# Mutating a nanobody against a tick thyropin

An arginine projected from a helix of the target, placing a positive charge beside a surface of leucines and aromatic rings. That target was a putative thyropin from the tick Amblyomma cajennense, and the binder was a 118-residue nanobody.

Target sequence: MTRSAPWVLVTFALIGYIYCAHTGETDCQRRRRNEQRATRNLTGLLVPECDERGEYKAIQCFGEVVGGGRPFCACYDREFGQIKGPSRKLRSCNCVREHYEWERRRGANRGDEPRCNGTSGEYNPVQCSTDQHWCVDSDTGALLGNKQAGGCSSDLSHISCGTRRL

Starting nanobody: QVQLVETGGGLVQAGGSLRLSCATSGFTFSIFYSGWYRQAPGKERELVASILSDGTTYYADSVKGRFTISRDNAKNTISLEMNSLKPDDTAVYYCNIVLADDILPRNWGQGTQVTVSS

Structure prediction before any mutation:
Amino acid sequence: MTRSAPWVLVTFALIGYIYCAHTGETDCQRRRRNEQRATRNLTGLLVPECDERGEYKAIQCFGEVVGGGRPFCACYDREFGQIKGPSRKLRSCNCVREHYEWERRRGANRGDEPRCNGTSGEYNPVQCSTDQHWCVDSDTGALLGNKQAGGCSSDLSHISCGTRRL
Amino acid sequence: QVQLVETGGGLVQAGGSLRLSCATSGFTFSIFYSGWYRQAPGKERELVASILSDGTTYYADSVKGRFTISRDNAKNTISLEMNSLKPDDTAVYYCNIVLADDILPRNWGQGTQVTVSS
């Protein structure tokens, strides 16, 4: 305990973490930079894609088709990495990521549970709260039309959102 | 720590055969994708062959019919059987893997040199 190494190491690790956040390089940007240098856009290896804020894009796919057919994709959280997949059946990960974030929220600000297709990762066409339901775009979750009375405990099985333009 | 060790390279005459092996360790999740790559002097590293967890294989056109990728899940090894070798196959050969919990690639190993003399 006379050696400061444990406390110094912990302090340096925390300072290093905070310093990276202050310099603006996110985990996604760091991994992208490393992979672009190391892999040089090789077929079958992923260079991660980051959004304009430097967070992981929700869906990450192998760059080129490996083994034919649709690419394998995985869903990524904004900061921590893969949260679902890999799968050829994923079409979107925005709902999957919103659900992951919802699970981690606590208290009154938790909000409504987003309803996702477990195979495609898309938003289910009908979303609901305690007392309302509404149609959404399956990729973005954006409201289509107006919210209607009748929450998640109502029988919503007969609601048709039709095309995404309803 | 994921570790990748390539072995089995060497000098061989054209028309000969070699079998490369990739020992993998340092992980608990299943391997989703395995690939053999090569890099000749002055060229970009290129994919030679790959195998997915479901057994689906891919081969570059330059090696189809001559090379066979396989894996042994019990031993965590990936192999590349190379037959009818040509001088153009001369390169350093590397393996890489993708695990089911994170589709980003692992650090490269040292590779194994394959030299095919005419």

All structures and binding effects were computed, not measured. Each design was compared with its parent, the best design up to that point. Numbering runs sequentially along each chain and follows no antibody scheme.

## Threonine in place of Tyr33

The design with threonine in place of the binder's Tyr33 showed a large loss in predicted affinity. In CDR1, the first binding loop, the tyrosine had rested against target Gly44, Leu45 and Val66. The mutant could not be placed reliably, but threonine was probably too short to cover that surface.

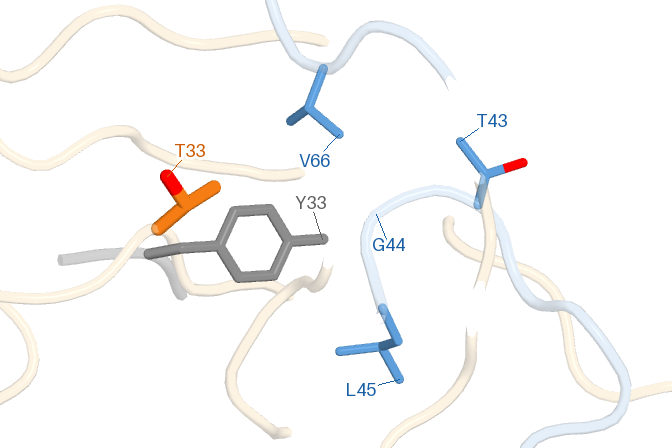
Threonine (orange) in place of Tyr33 (gray), overlaid on the parent's pose, with target Gly44, Leu45 and Val66 (blue). Dashes in these pictures mark polar contacts in a single prediction; a bond that most other predictions lack is treated as absent in the text.

## Alanine in place of Asp102

Alanine in place of Asp102, in the binder's CDR3, was predicted to weaken binding. Aspartate had formed a salt bridge with the target's helical arginine, Arg31, and a hydrogen bond to its Tyr76. No dependable pose emerged, though a methyl group could have supplied neither interaction.

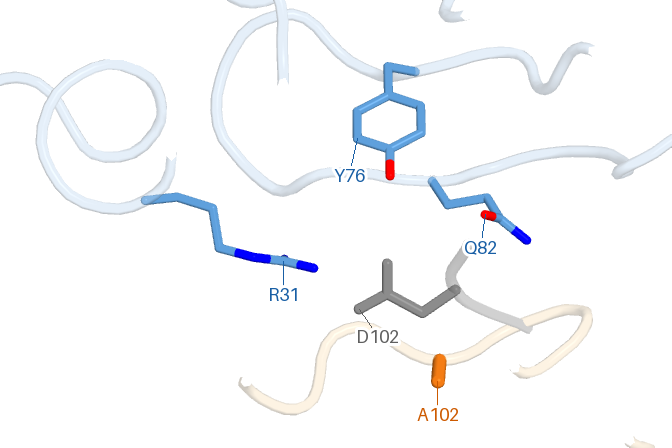
Alanine in place of Asp102, with target Arg31, Tyr76 and Gln82.

## Tyrosine in place of Asp102

With tyrosine in place of Asp102, the nanobody was predicted to bind worse. Its position on the target was again uncertain. Tyrosine can form hydrogen bonds but is neutral, which suggested that target Arg31 needed a negative partner.

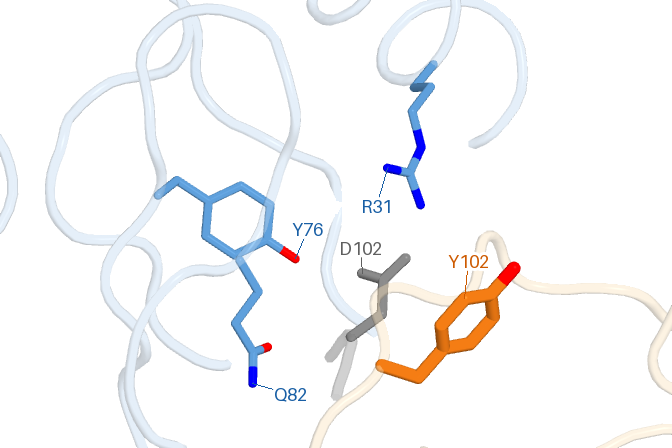
Tyrosine in place of Asp102, overlaid on the parent's pose, with target Arg31, Tyr76 and Gln82.

## Leucine in place of Phe32

Leucine in place of Phe32, in CDR1, compromised modelled affinity. The phenylalanine had nestled against target Phe62, Phe72 and Pro86. Leucine's contacts were unresolved, but hydrophobicity alone seemed a poor substitute for a flat ring among other rings.

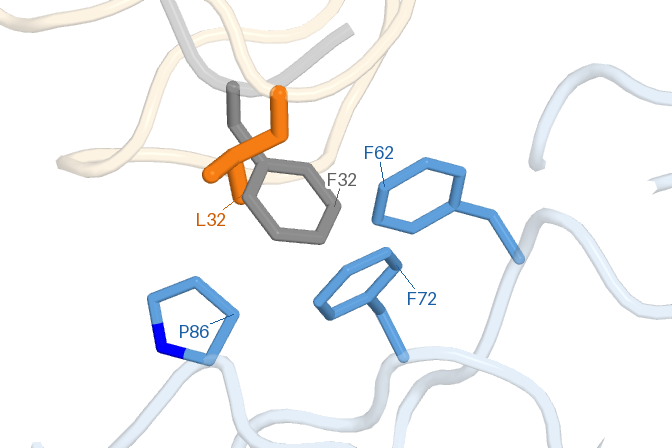
Leucine in place of Phe32, with target Phe62, Phe72 and Pro86.

## Serine in place of Phe29

Once the binder acquired serine in place of Phe29, the complex was predicted to be more stable. Neither residue at this CDR1 position touched the target consistently, and binder Asp102 lost its hydrogen bond to target Tyr76, so the contacts did not explain the gain. This design became the parent.

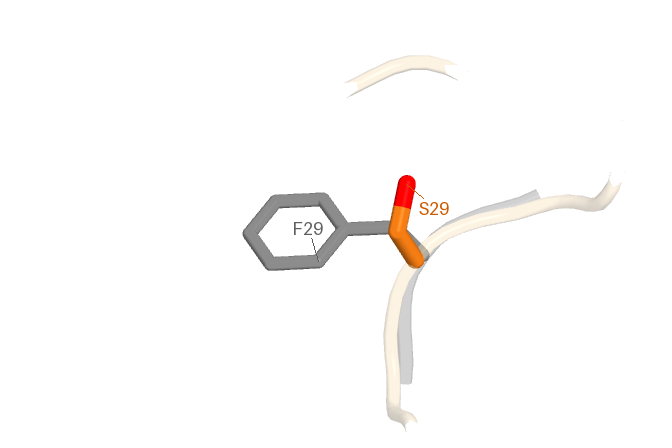
Serine in place of Phe29, with no target residue near enough to draw.

## Leucine in place of Pro105

The computed effect of leucine in place of Pro105, in CDR3, was favorable. Proline had lain against target Glu35 and Leu45, whereas leucine only grazed Arg31. Elsewhere, binder Tyr33 reached target Phe62, and binder Asp54 gained packing against target Phe72 and a salt bridge with Arg88. Binder Ile103 and Leu104 lost contact with target Phe62 and Arg31, respectively, and binder Arg106 no longer sat near the like charge of Arg31.

Proline restricts the backbone, so removing it may have let the interface resettle. The mutation was carried forward alongside Ser29.

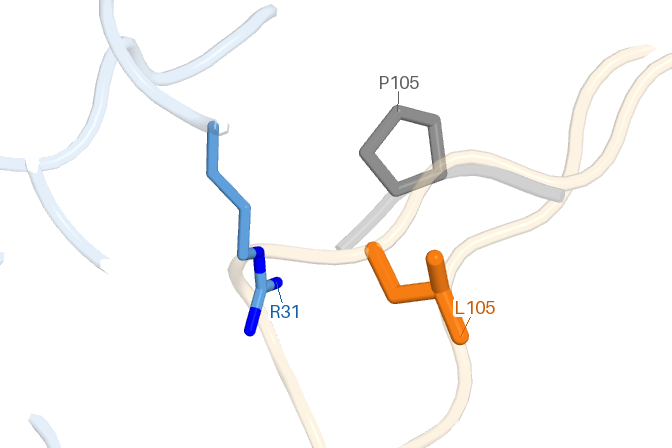
Leucine in place of Pro105, with the earlier binder overlaid on the new pose beside target Arg31.

## Asparagine in place of Arg106

The design with asparagine in place of Arg106, in CDR3, gained predicted affinity. Arginine had touched target Leu45 and hydrogen-bonded to the backbone of Leu46. Asparagine kept the Leu45 contact and bonded to target Glu35 instead, so a short, neutral amide may have fitted better beside the helix. The new parent carried Ser29, Leu105 and Asn106.

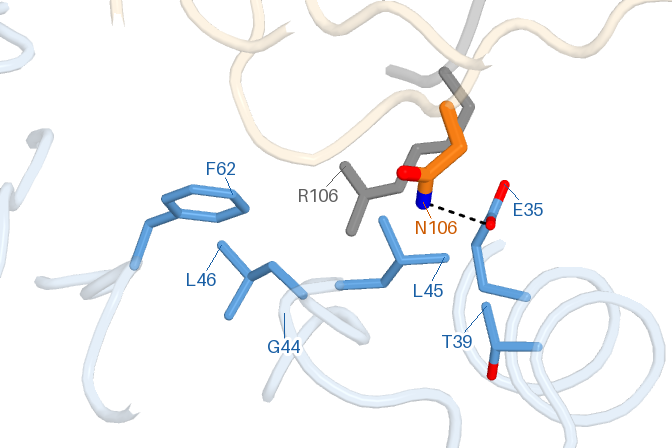
Asparagine in place of Arg106, with target Glu35, Leu45 and Leu46.

## Tyrosine in place of Asp102, on the new parent

Tyrosine in place of the binder's Asp102 made predicted binding much weaker. In this parent, aspartate had both its salt bridge to target Arg31 and its hydrogen bond to Tyr76, while tyrosine merely brushed those residues and Gln82. Binder Leu104 also lost target Pro48 and Tyr56, and binder Asn106 lost its bond to Glu35. The aspartate apparently helped hold the neighboring loop in position.

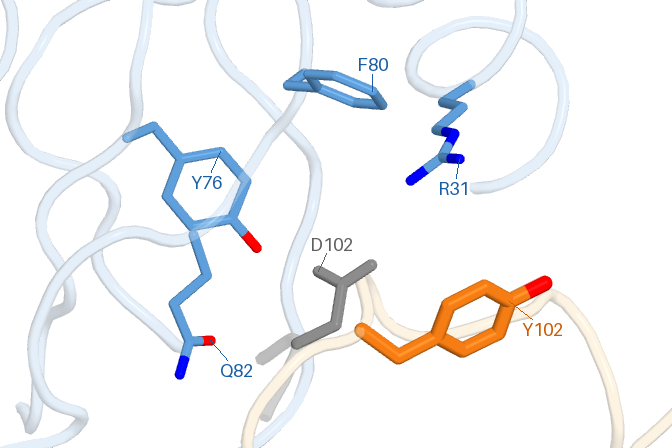
Tyrosine in place of Asp102, with target Arg31, Tyr76, Phe80 and Gln82.

## Arginine in place of Leu52

With arginine in place of Leu52, the nanobody was expected to bind far worse. This CDR2 leucine had sat against target Phe62, Gly67 and Phe72. The mutant had no trustworthy pose, but a long, charged side chain was probably costly to bury in that nonpolar patch.

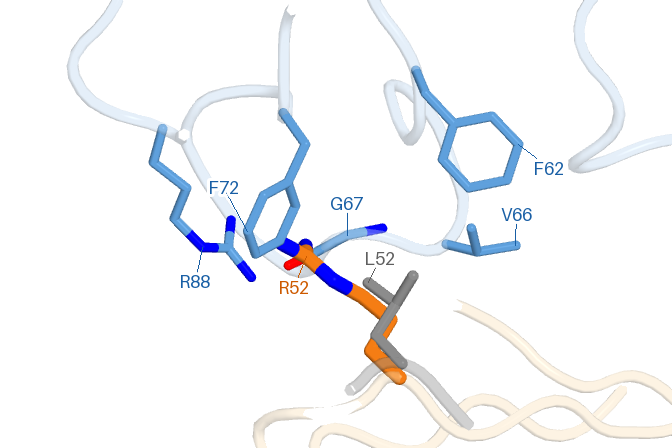
Arginine in place of Leu52, overlaid on the parent's pose, with target Phe62, Gly67, Phe72 and Arg88.

## Arginine in place of Phe32

Arginine in place of the binder's Phe32 severely compromised computed affinity. It kept contact with target Pro86 but gave up Phe62 and Phe72. In CDR2, Leu52 lost target Phe62, Asp54 lost Phe72 and Thr56 lost a hydrogen bond to Arg88, although binder Val98 gained contact with Phe62. Together with the leucine result, this pointed to a preference for an aromatic ring at position 32.

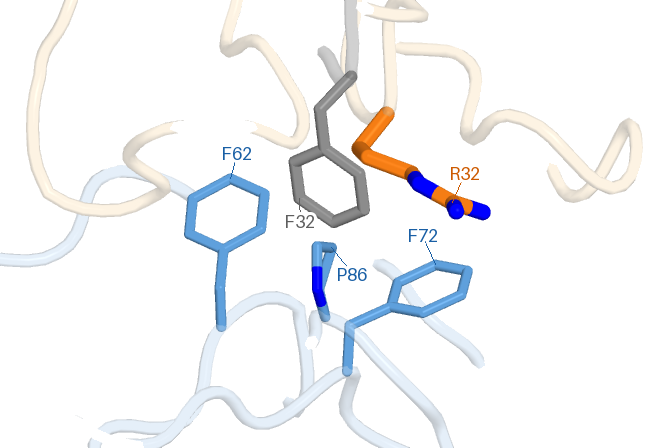
Arginine in place of Phe32, with target Phe62, Phe72 and Pro86.

## Phenylalanine in place of Tyr58

When the binder acquired phenylalanine in place of Tyr58, the modelled complex was about as stable as before. Either ring at this CDR2 position lay against target Val65 and Val66, so the hydroxyl seemed dispensable. The parent kept its tyrosine.

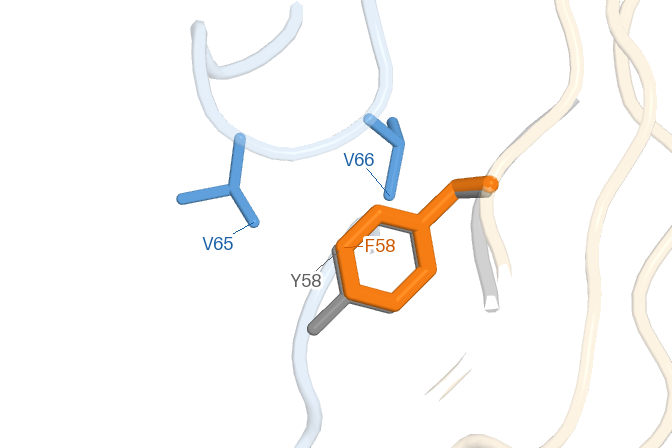
Phenylalanine in place of Tyr58, with target Val65 and Val66.

## Glutamine in place of Ile103

The predicted effect of glutamine in place of Ile103, in CDR3, was strongly unfavorable. Isoleucine had fitted among target Leu46, Ala74, Tyr76 and Pro86, while its backbone hydrogen-bonded to Tyr76 and Gln82. The mutant's placement remained uncertain, but a polar amide presumably suited this hydrophobic pocket poorly.

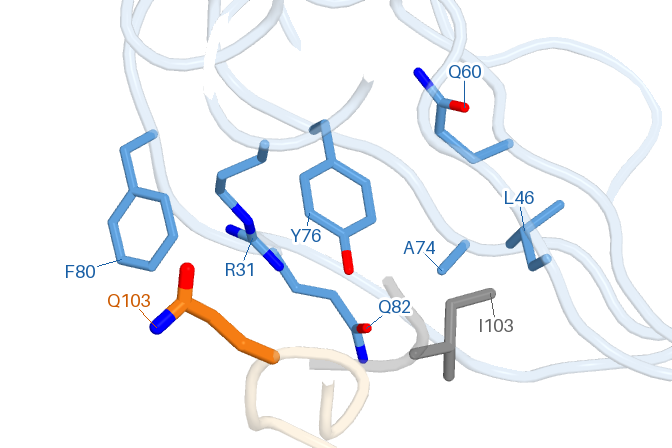
Glutamine in place of Ile103, overlaid on the parent's pose, with target Leu46, Ala74, Tyr76 and Gln82.

## Glutamine in place of Tyr58

The design with glutamine in place of the binder's Tyr58 showed essentially no change in predicted affinity. Packing against target Val65 and Val66 gave way to a glancing contact with Thr43, and binder Thr56 lost target Gly67. Even the ring therefore seemed to contribute little here. The mutation was not kept.

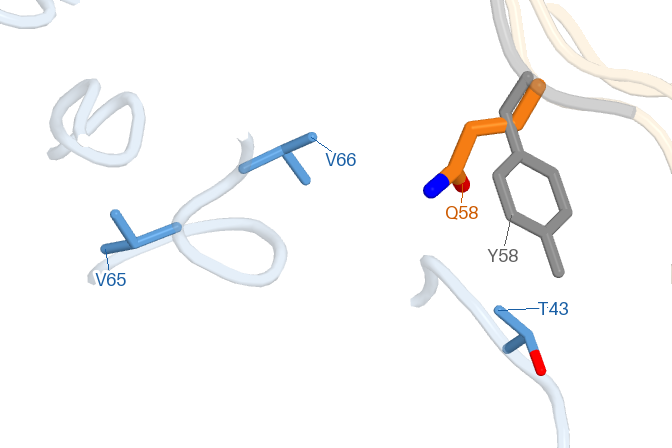
Glutamine in place of Tyr58, with target Thr43, Val65 and Val66.

## Serine in place of Ile103

Serine in place of the binder's Ile103 was predicted to weaken binding greatly. Serine retained the backbone hydrogen bonds and added one to target Arg31, but the side-chain packing vanished. Binder Leu104 picked up target Phe62 and Pro86, and binder Leu105 met Arg31. Meanwhile, binder Tyr33 and Leu52 lost Phe62, and binder Tyr58 lost target Val65. The new contacts apparently could not make up for removing the isoleucine from its pocket.

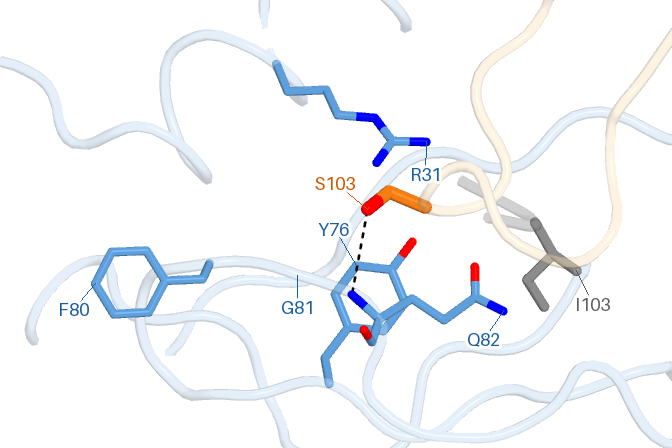
Serine in place of Ile103, with the earlier binder overlaid on the new pose beside target Arg31, Tyr76 and Gln82.

## Aspartate in place of Asn96

With aspartate in place of Asn96, the nanobody was predicted to bind far worse. This asparagine at the base of CDR3 had only skimmed target Leu45, and the mutant gave no reliable pose, so contacts explained little. One possibility was that the new charge lacked a partner.

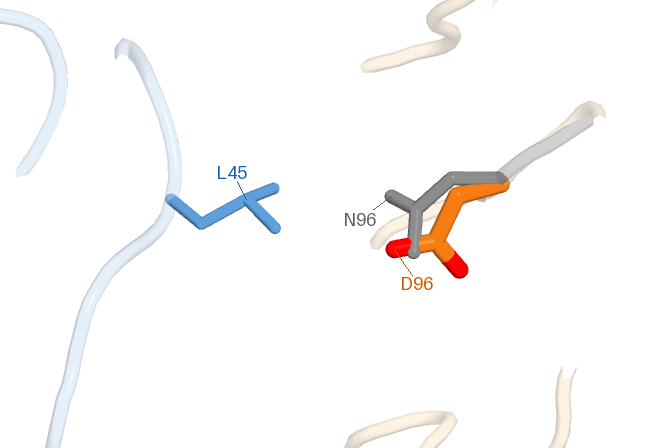
Aspartate in place of Asn96, overlaid on the parent's pose, with target Leu45.

## Glutamate in place of Ala100

Glutamate in place of Ala100, in CDR3, largely spared modelled affinity. Contact with target Pro86 disappeared, but the hydrogen bond to Gln82 survived. That bond used the binder's backbone, which may explain the tolerance. Binder Tyr33 gained target Val66, while binder Leu52 and Thr56 lost their links to target Phe62 and Arg88, respectively. The parent stayed unchanged.

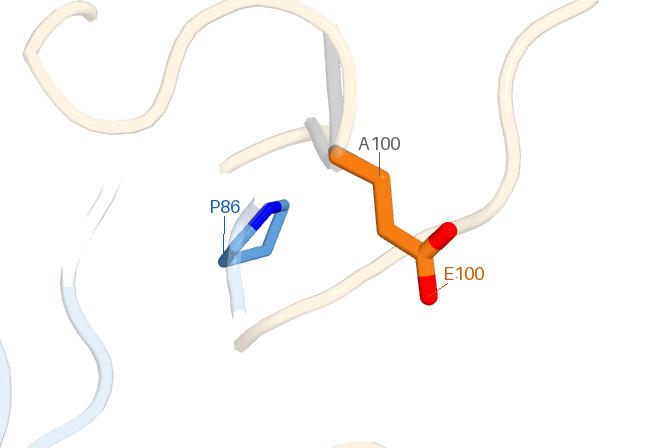
Glutamate in place of Ala100, with target Pro86.

## Phenylalanine in place of Tyr33

With phenylalanine in place of the binder's Tyr33, the complex was expected to be about as stable as before. The ring kept target Phe62 and added Val66, while binder Leu52 lost Phe62. Read alongside the earlier threonine mutation, this suggested that the ring mattered more than the hydroxyl. The tyrosine was retained.

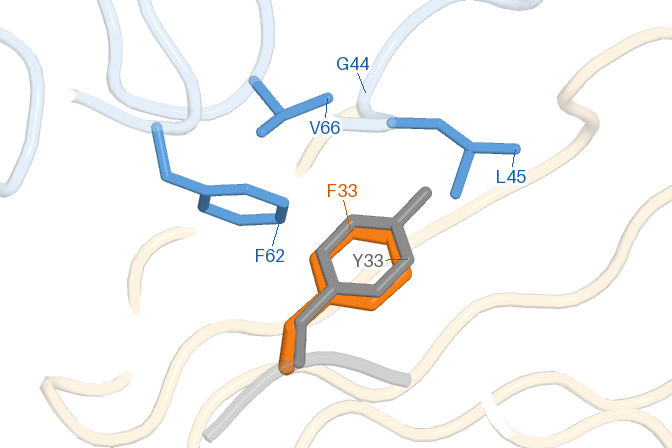
Phenylalanine in place of Tyr33, with target Gly44, Leu45, Phe62 and Val66.

## The final design and what the target wanted

The best design combined serine in place of Phe29, leucine in place of Pro105 and asparagine in place of Arg106. It was predicted to bind far better than the starting nanobody, and its interface was modelled with confidence.

Final sequence: QVQLVETGGGLVQAGGSLRLSCATSGFTSSIFYSGWYRQAPGKERELVASILSDGTTYYADSVKGRFTISRDNAKNTISLEMNSLKPDDTAVYYCNIVLADDILLNNWGQGTQVTVSS

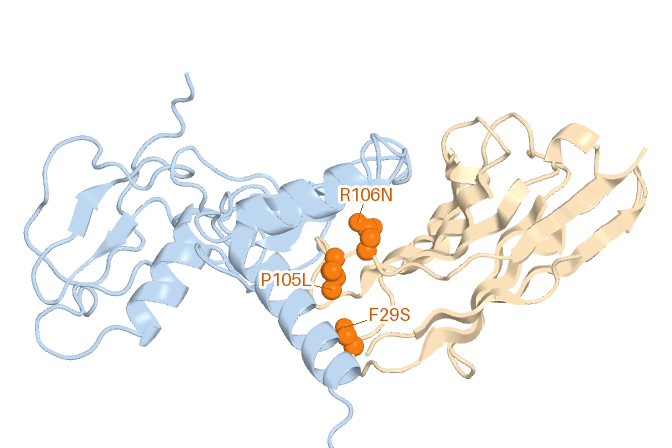
The final complex, with the target in pale blue, the binder in pale orange and the mutated side chains as orange spheres.

The predictions favored a binder that covered the target's Phe62 and Phe72 patch with aromatic rings at positions 32 and 33 and a hydrophobic side chain at 52. In CDR3, they favored aspartate at 102 opposite target Arg31, and isoleucine at 103 in the pocket lined by target Leu46 and Tyr76. Framework Tyr37 and Trp108 covered target Leu42 and Leu45, although neither was mutated.

Around that core, the models preferred leucine to proline at binder position 105, asparagine at 106 facing target Glu35, and serine at 29 for reasons that remained unclear. Positions 58 and 100 tolerated the substitutions tried. The predictions argued against arginine at 32 or 52, aspartate at 96, a polar side chain at 103, and giving up either the rings at 32 and 33 or the negative charge at 102.